Side-chain replacements in a minibinder against acetylxylan esterase 2

The starting design was a helical minibinder of 93 residues, modelled against acetylxylan esterase 2 from Diaporthe. All structures and effects described here were computed predictions, untested by experiment.

Target sequence: MRPVALVLAAAGLTAAQTSSNCTDGLYMIVARATGEKPGTGRVGVVANNVSAAIPNSIIEPIVYPATFANYTVSEGDGVTAMTAAIKDRVAACPEGKIALLGYSQGAQVSADTLCGRDDGTGTAFSDTPELGAEYEQNIVAVIMFGDPSHSVNASFNQGNSTRNGIFARNNVTACEPYTNKMRSWCDANDLYCDSGNSSRVHGSYFNNTAYLADASSFIVSQFNQVDAGAKNDNSSSNSTDTSTSSGDSFTAGMGRFQVLSAAFGTACGSLLFLLL

Starting design: SEEEERQEKIERIKALLMRVNLKLAKKRPETGATLEETNLFFDFIMKMVRSGEFDPDETIELLEKMGKMDLKELAKVFKKAIKAIKKYIKENE

Folding the sequences together gives this model.
């Protein structure tokens, strides 16, 4: 005697599925490295792999300067942009799943957005509050490569780095709500994340097929919540077998161009002369 | 290759500049270094190294020395450098 009620229930279910502003896939917010062209940069390869594995996913690169010269201002602009992207997405899609992907400056942007940055001065990097607790359930995964704020004490570290980054994070405890959702790859001698001497190591992560597979698999597992209760502590061990094929010419040489100015013995080619 | 070696040195100079500028910025009350001055220092050194007017090896050596200076000595050297840079730019505009 109640067939109309069943029809309305089915129609109500269909109407609930017409939330056109929300995907049932993953919303990936991507922060490129310093000096990369606007877009996802090289870390975008992980986003593309994940998008191929999770239907209806969206890739949103943040818009920020990504500069060396005004690094602290550029990084702060990145944090503002990533924070806005998270808040706007959650406002539109309260049940939406979000991943953050960052490389180099973009990795620091990702970490500072979640964990905040409090160096107590407000002078080097903007004092950045932690992301509010209401967004924690929406953030399912965070992957970072070559993070200049890398700290050796962080439980989410991957790779073989043994040293802090050049801008190492003061307070790793602020990341605690996210530690099981984060993976940060840093290899020994990386110029930035390991305070090392090699820009080639810093540029090598996206030639490491094991790292790319581990990062992609981690994001997919977190989206499906397969590894929510499990530690993923051995994923970085598979990266060592292919790492030496790139950057075979380390900084052994010294390509000095003492061109016309040096030929005249002028002091204009010497930094020391200008400072004296 | 020689060009690859040169580019590697330029990347090291960028990193050394960022470290020196951060040290000055974190201790800004003591050094008096402004954001504008630390940006000028970075931009000038990078311009001069990329143009070949500054030798990369000498630049690395200087920046490494600056990174190891105590803060009082670093502040003095930095202010002298900024004055010299501003004078150079004015005379060569």
């Amino acid at each position: 005697m109640r067939p109309v009620a069943l029809v309305l229930a089915a129609a109500g279910l269909t109407a609930a599925q017409t939330s056109s502003n929300c995907t049932d896939g993953l919303y990936m917010i991507v922060a490129r490295a310093t000096g990369e062209k606007p877009g996802t940069g090289r870390v975008g390869v992980v986003a593309n792999n994940v998008s191929a594995a999770i239907p209806n996913s969206i890739i949103e690169p943040i818009v920020y300067p990504a500069t060396f010269a005004n690094y602290t201002v550029s990084e702060g602009d990145g944090v503002t942009a990533m924070t806005a992207a998270i808040k706007d997405r959650v406002a539109a899609c309260p049940e939406g799943k979000i991943a953050l992907l960052g490389y180099s400056q973009g990795a620091q942007v990702s970490a500072d957005t979640l964990c905040g940055r409090d160096d107590g001065t407000g002078t080097a990097f903007s004092d950045t509050p932690e992301l509010g607790a209401e967004y924690e359930q929406n953030i399912v995964a965070v992957i970072m490569f070559g993070d200049p704020s890398h700290s050796v004490n962080a439980s989410f570290n991957q790779g073989n780095s043994t040293r802090n980054g050049i801008f190492a994070r003061n307070n790793v405890t602020a990341c605690e709500p996210y530690t099981n959702k984060m993976r940060s790859w840093c290899d020994a001698n990386d110029l930035y994340c390991d305070s090392g001497n090699s820009s080639r190591v810093h540029g090598s992560y996206f030639n490491n097929t094991a790292y790319l597979a581990d990062a992609s698999s981690f994001i997919v597992s977190q989206f499906n919540q397969v590894d929510a209760g499990a530690k993923n502590d051995n994923s970085s061990s598979n990266s060592t077998d292919t790492s030496t094929s790139s950057g075979d010419s380390f900084t052994a040489g010294m390509g000095r161009f003492q061109v016309l100015s040096a030929a005249f013995g002028t002091a204009c080619g010497s930094l020391l002369f200008l400072l004296l | 290759s020689e060009e690859e070696e040169r580019q590697e040195k330029i990347e090291r100079i960028k990193a050394l500049l960022m470290r020196v500028n951060l040290k000055l910025a974190k201790k800004r009350p003591e050094t008096g270094a402004t954001l504008e001055e630390t940006n000028l220092f970075f931009d000038f050194i990078m311009k001069m190294v990329r143009s070949g007017e500054f030798d990369p090896d000498e630049t690395i050596e200087l920046l490494e020395k600056m990174g190891k200076m105590d803060l009082k000595e670093l502040a003095k050297v930095f202010k002298k450098a900024i004055k010299a840079i501003k004078k150079y730019i004015k005379e060569n505009e």

Binder helix 1 lay mostly across target loops. Its M18 and L22 met an aromatic patch formed by target F68, Y71, F125, F167 and Y192, while its E8 and E11 reached target S199. On helix 2, N39 hydrogen-bonded to target N70, and F42 rested against target F68 and A69. Every replacement below was made in the binder, on the best design so far, called the current lead.

1. The first candidate combined E11R, R19P and F54L, at residues that had touched target S199, I166 and L271, respectively. Relative to the starting design, the set was predicted to be detrimental to binding and was dropped. No reliable bound arrangement emerged. Proline may have disrupted helix 1, since it lacks the backbone NH needed for helical hydrogen bonding, but its effect was not isolated.

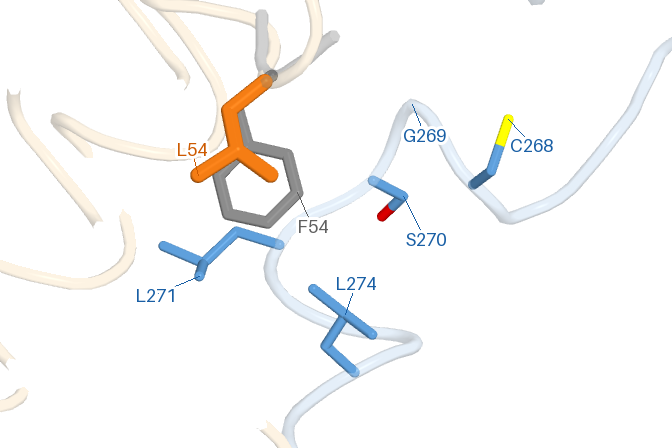
F54L overlaid on the earlier pose near target S270, L271 and L274, with the old side chain gray, the new one orange and target residues blue. The close-ups each come from a single predicted structure, whose polar contacts are dashed; only those that persist from model to model count as bonds in the text.

2. D43S replaced a helix 2 aspartate that only grazed target A69. It appeared to have little effect on predicted binding, and the lead stood. The binder shifted, and S43 made no lasting contact, suggesting that the carboxylate had contributed little.

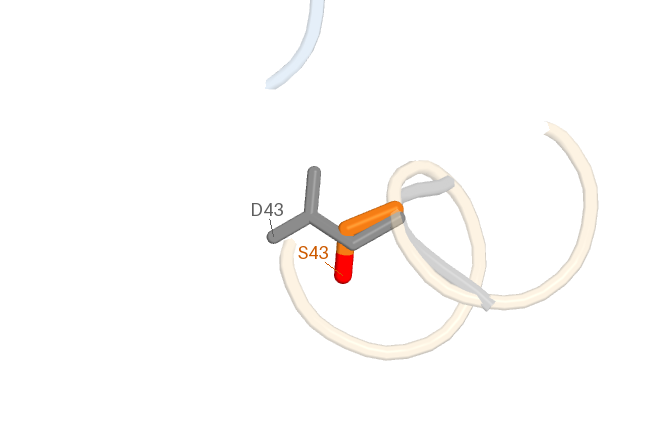
D43S, with the old binder overlaid on the new pose and no target residue near enough to draw.

3. M18H altered the helix 1 methionine nestled among target F68, Y71, F167 and Y192. The predicted verdict was an impaired binder, so M18 stayed. The candidate could not be placed with confidence. Histidine is more polar and less flexible than methionine, and probably suited this hydrophobic patch poorly.

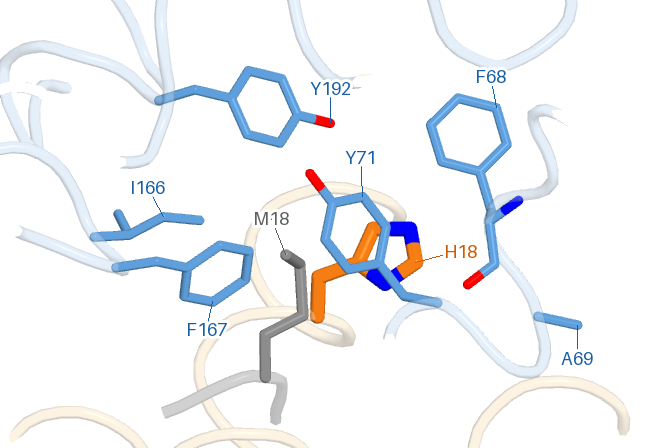
M18H among target F68, Y71, F167 and Y192.

4. R28P changed a loop arginine that brushed target T123. Relative to the current lead, it was likely neutral for modelled binding and was not kept. P28 held no steady contact, and in the shifted pose binder E8 stopped packing against target S199. The loop apparently tolerated proline without gaining from it.

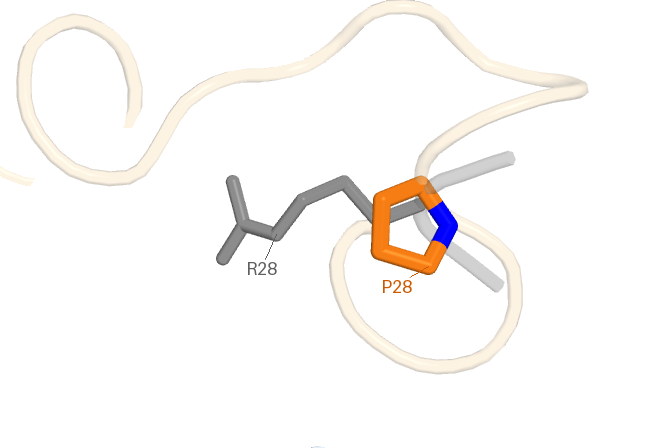
R28P, with the old binder superimposed on the new pose and no target residue within drawing distance.

5. D57I replaced a helix 3 residue that had no stable contact with the target. Computed binding appeared about the same, leaving the lead unchanged. I57 did not engage the target either, although the binder moved and its L35 met target V73. Position 57 probably lay outside the working interface.

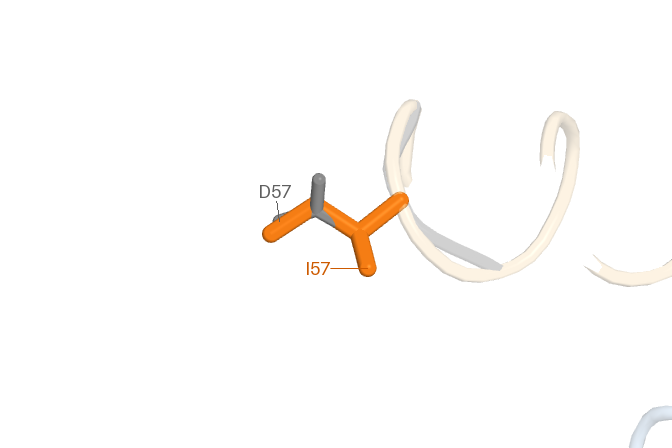
D57I, with the old binder laid over the new pose and no target residue close enough to show.

6. E8P, A25M and E58Q came together. On helix 1, E8 had hydrogen-bonded to the side chain and backbone of target S199, and A25 had skimmed target T123; on helix 3, E58 had lightly touched target G269 and S270. The prediction was an impaired binder, and none was retained. No dependable pose was found. A helical proline and lost hydrogen bonds were plausible causes, though the three effects could not be separated.

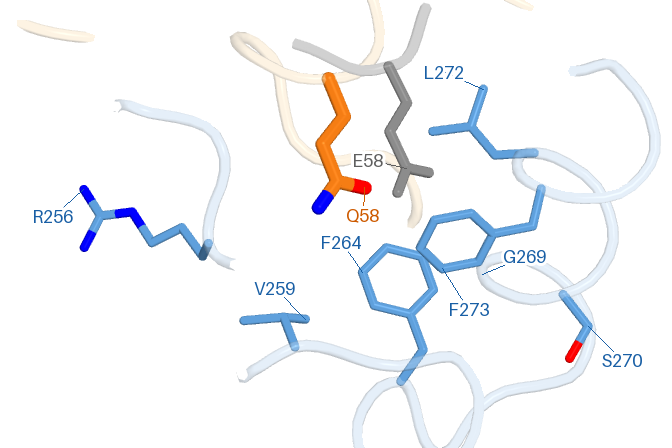
E58Q with target residues including R256, G269, S270 and L272.

7. E8K alone reversed the charge of the glutamate bonded to target S199. It was predicted to be detrimental to binding relative to the current lead, which stayed. The candidate's placement was uncertain. Lysine cannot accept hydrogen bonds as a carboxylate does, and nearby target R200 may have repelled it.

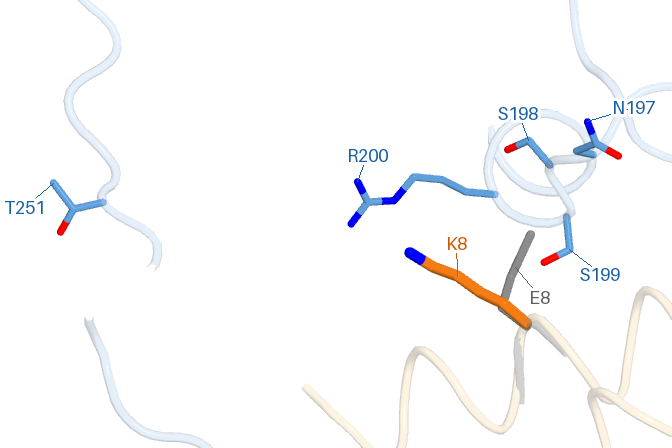
E8K beside target N197, S199 and R200.

8. M18S, L22W and F54W changed three hydrophobic contacts. M18 had sat in the aromatic patch, L22 against target F125 and F167, and F54 against target L271. The combination appeared to impair predicted binding and was set aside. It gave no convincing pose. Serine may have left the patch unfilled, or the tryptophans may have crowded their neighbours.

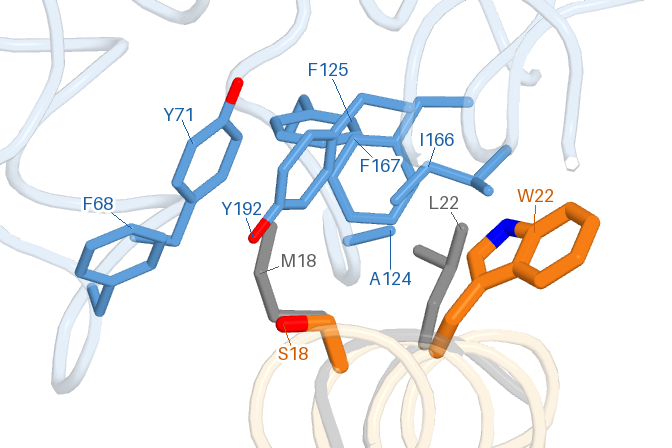
L22W and M18S overlaid on the earlier pose, with target F68, Y71, F125, F167 and Y192.

9. F42Q put an amide in place of the helix 2 ring resting on target F68 and A69. The predicted verdict was a greatly improved binder, and it became the current lead. Q42 still lay against target F68 and also hydrogen-bonded to its backbone. As the pose adjusted, binder F44 met target L271, while binder E8 lost its packing on target S199. Loops often expose backbone groups, and glutamine probably satisfied one that phenylalanine could not.

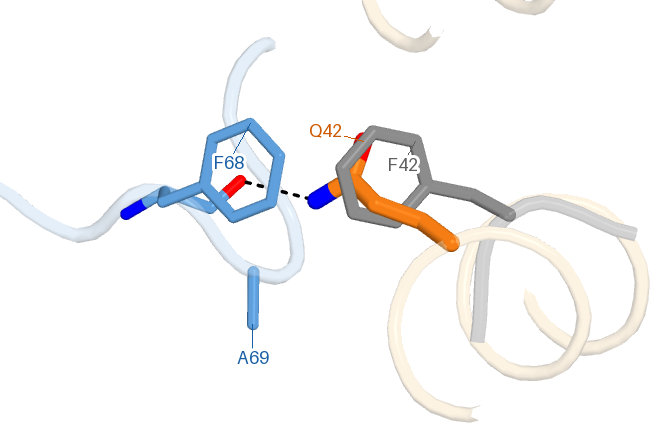
F42Q beside target F68 and A69.

10. E8S, K14S and K26Y all fell on helix 1. E8 now only grazed target S199 and R200, while K14 leaned on target F68 and K26 on target T121. Relative to the F42Q lead, the set was predicted to be strongly detrimental to binding and was discarded. With no trustworthy pose, contacts could not show which of the three lost charged side chains mattered.

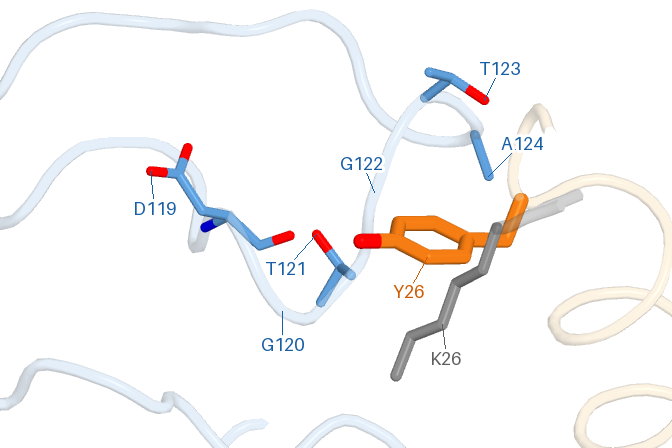
K26Y overlaid on the earlier pose, near target T121, G122 and T123.

11. A15I, F44K and E58F spanned three helices. A15 had fitted against target L191 and Y192, F44 had touched target L271, and E58 had brushed target R256 and L272. Together they appeared to impair modelled binding severely, so the lead held. The candidate had no well-defined placement. Isoleucine may have been too bulky for a close approach, or lysine unsuited to a hydrophobic contact, but neither was tried alone.

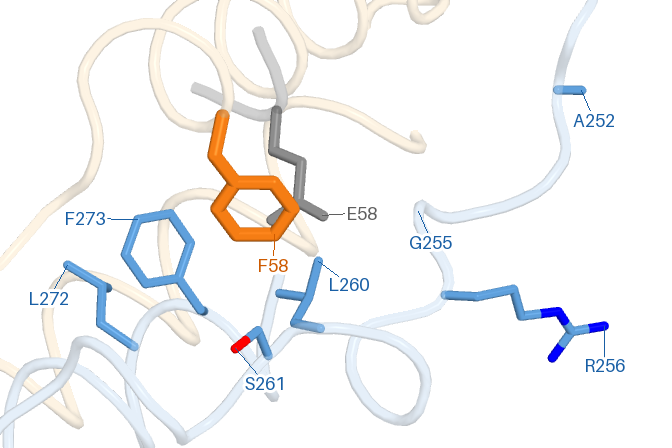
E58F with target residues including R256, L272 and F273.

12. E8I removed the acidic group at the edge of target S199 and R200. The computed verdict was an impaired binder, and E8 was kept. I8 only skimmed target R200, and the shifted binder lost the packing of its R12 on target N197 and its L22 on target F125. Together with E8K, this suggested that a negative charge was useful here even when direct contact was light.

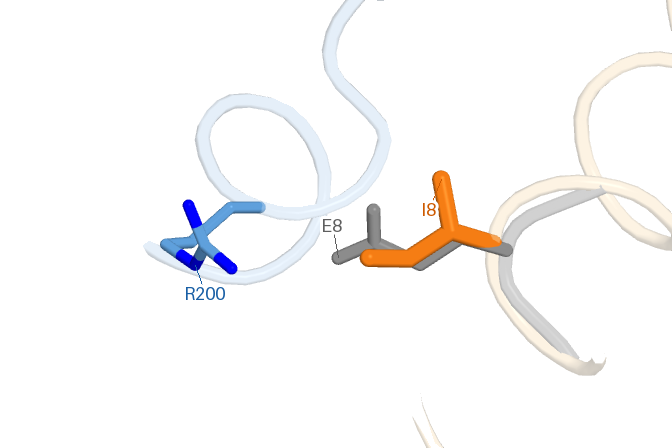
E8I near target R200, with the old binder overlaid on the new pose.

13. K14M replaced the helix 1 lysine lying against target F68. It was expected to be detrimental to binding relative to the current lead and was not adopted. M14 still touched target F68, but the pose moved, separating binder R12 from target N197 and binder F54 from target L272. The local contact did not explain the result; those distant losses may have contributed.

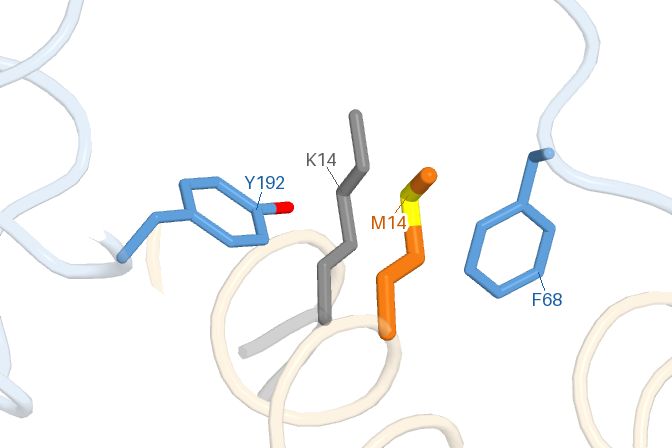
K14M beside target F68 and Y192.

14. L22Y changed the helix 1 leucine that contacted target F125 and F167. It appeared to improve predicted binding greatly and joined F42Q in the current lead. Y22 kept both contacts, added target A124, and hydrogen-bonded to target R117 and D119, although binder L62 left target L272 as the pose shifted. Tyrosine probably suited this boundary because its ring covered the aromatic surface while its hydroxyl reached the polar rim.

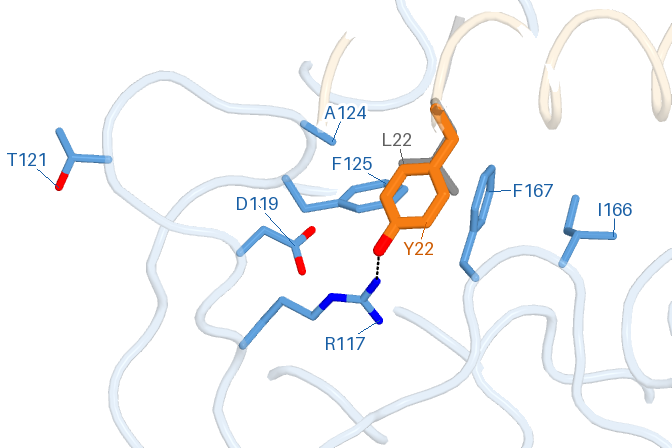
L22Y among target R117, D119, A124, F125 and F167.

15. E11D, M18L and G67L were made together. E11 had rested on target S199, and M18 on target F68, Y71, I166, F167 and Y192; G67, in helix 3, had no persistent contact. The predicted verdict was an improved binder, and all three were carried forward. In the adjusted pose, D11 gained a hydrogen bond to target S199, L18 retained target F68, Y71 and F167, and L67 made no steady contact. The new bond may have helped, as may leucine's greater helix propensity than glycine, but no single replacement could be credited.

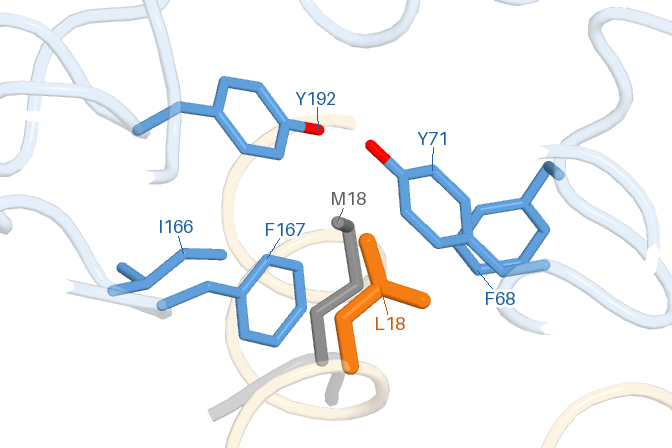
M18L among target F68, Y71, I166, F167 and Y192.

The best design overall carried E11D, M18L, L22Y, F42Q and G67L. It ranked far above the start, with a confidently predicted interface.

Final design: SEEEERQEKIDRIKALLLRVNYKLAKKRPETGATLEETNLFQDFIMKMVRSGEFDPDETIELLEKMLKMDLKELAKVFKKAIKAIKKYIKENE

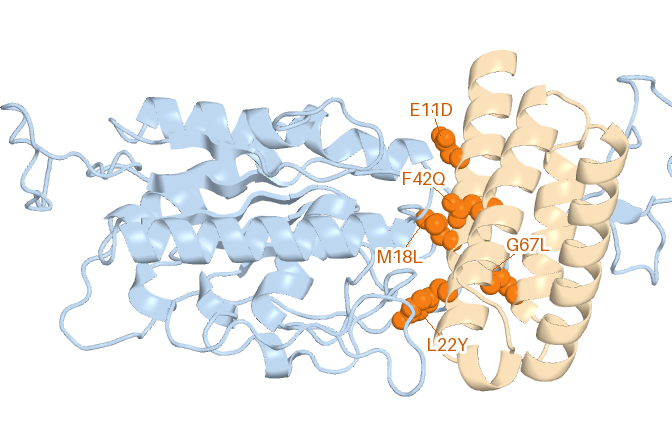
The final complex, with the target pale blue, the binder pale orange and side chains that differ from the start as orange spheres.

Against this target, the predictions favored a hydrophobic centre bordered by well-placed polar groups. On binder helix 1, that meant nonpolar L18 in the aromatic patch, probably a small residue such as A15 against target L191 and Y192, and acidic residues at one end, where E8 formed a salt bridge with target R200 and D11 bonded to target S199. The clearest gains came from side chains that both packed and hydrogen-bonded: tyrosine at 22, reaching target R117 and D119, and glutamine at 42, reaching the backbone of target F68. Binder N39 added a bond to target N70, while binder F44 and F54 covered target L274. The predictions disfavored losing the acid at 8, exchanging K14 for methionine and putting polar residues at 18. On the weaker evidence of combined replacements, they also argued against proline within helix 1.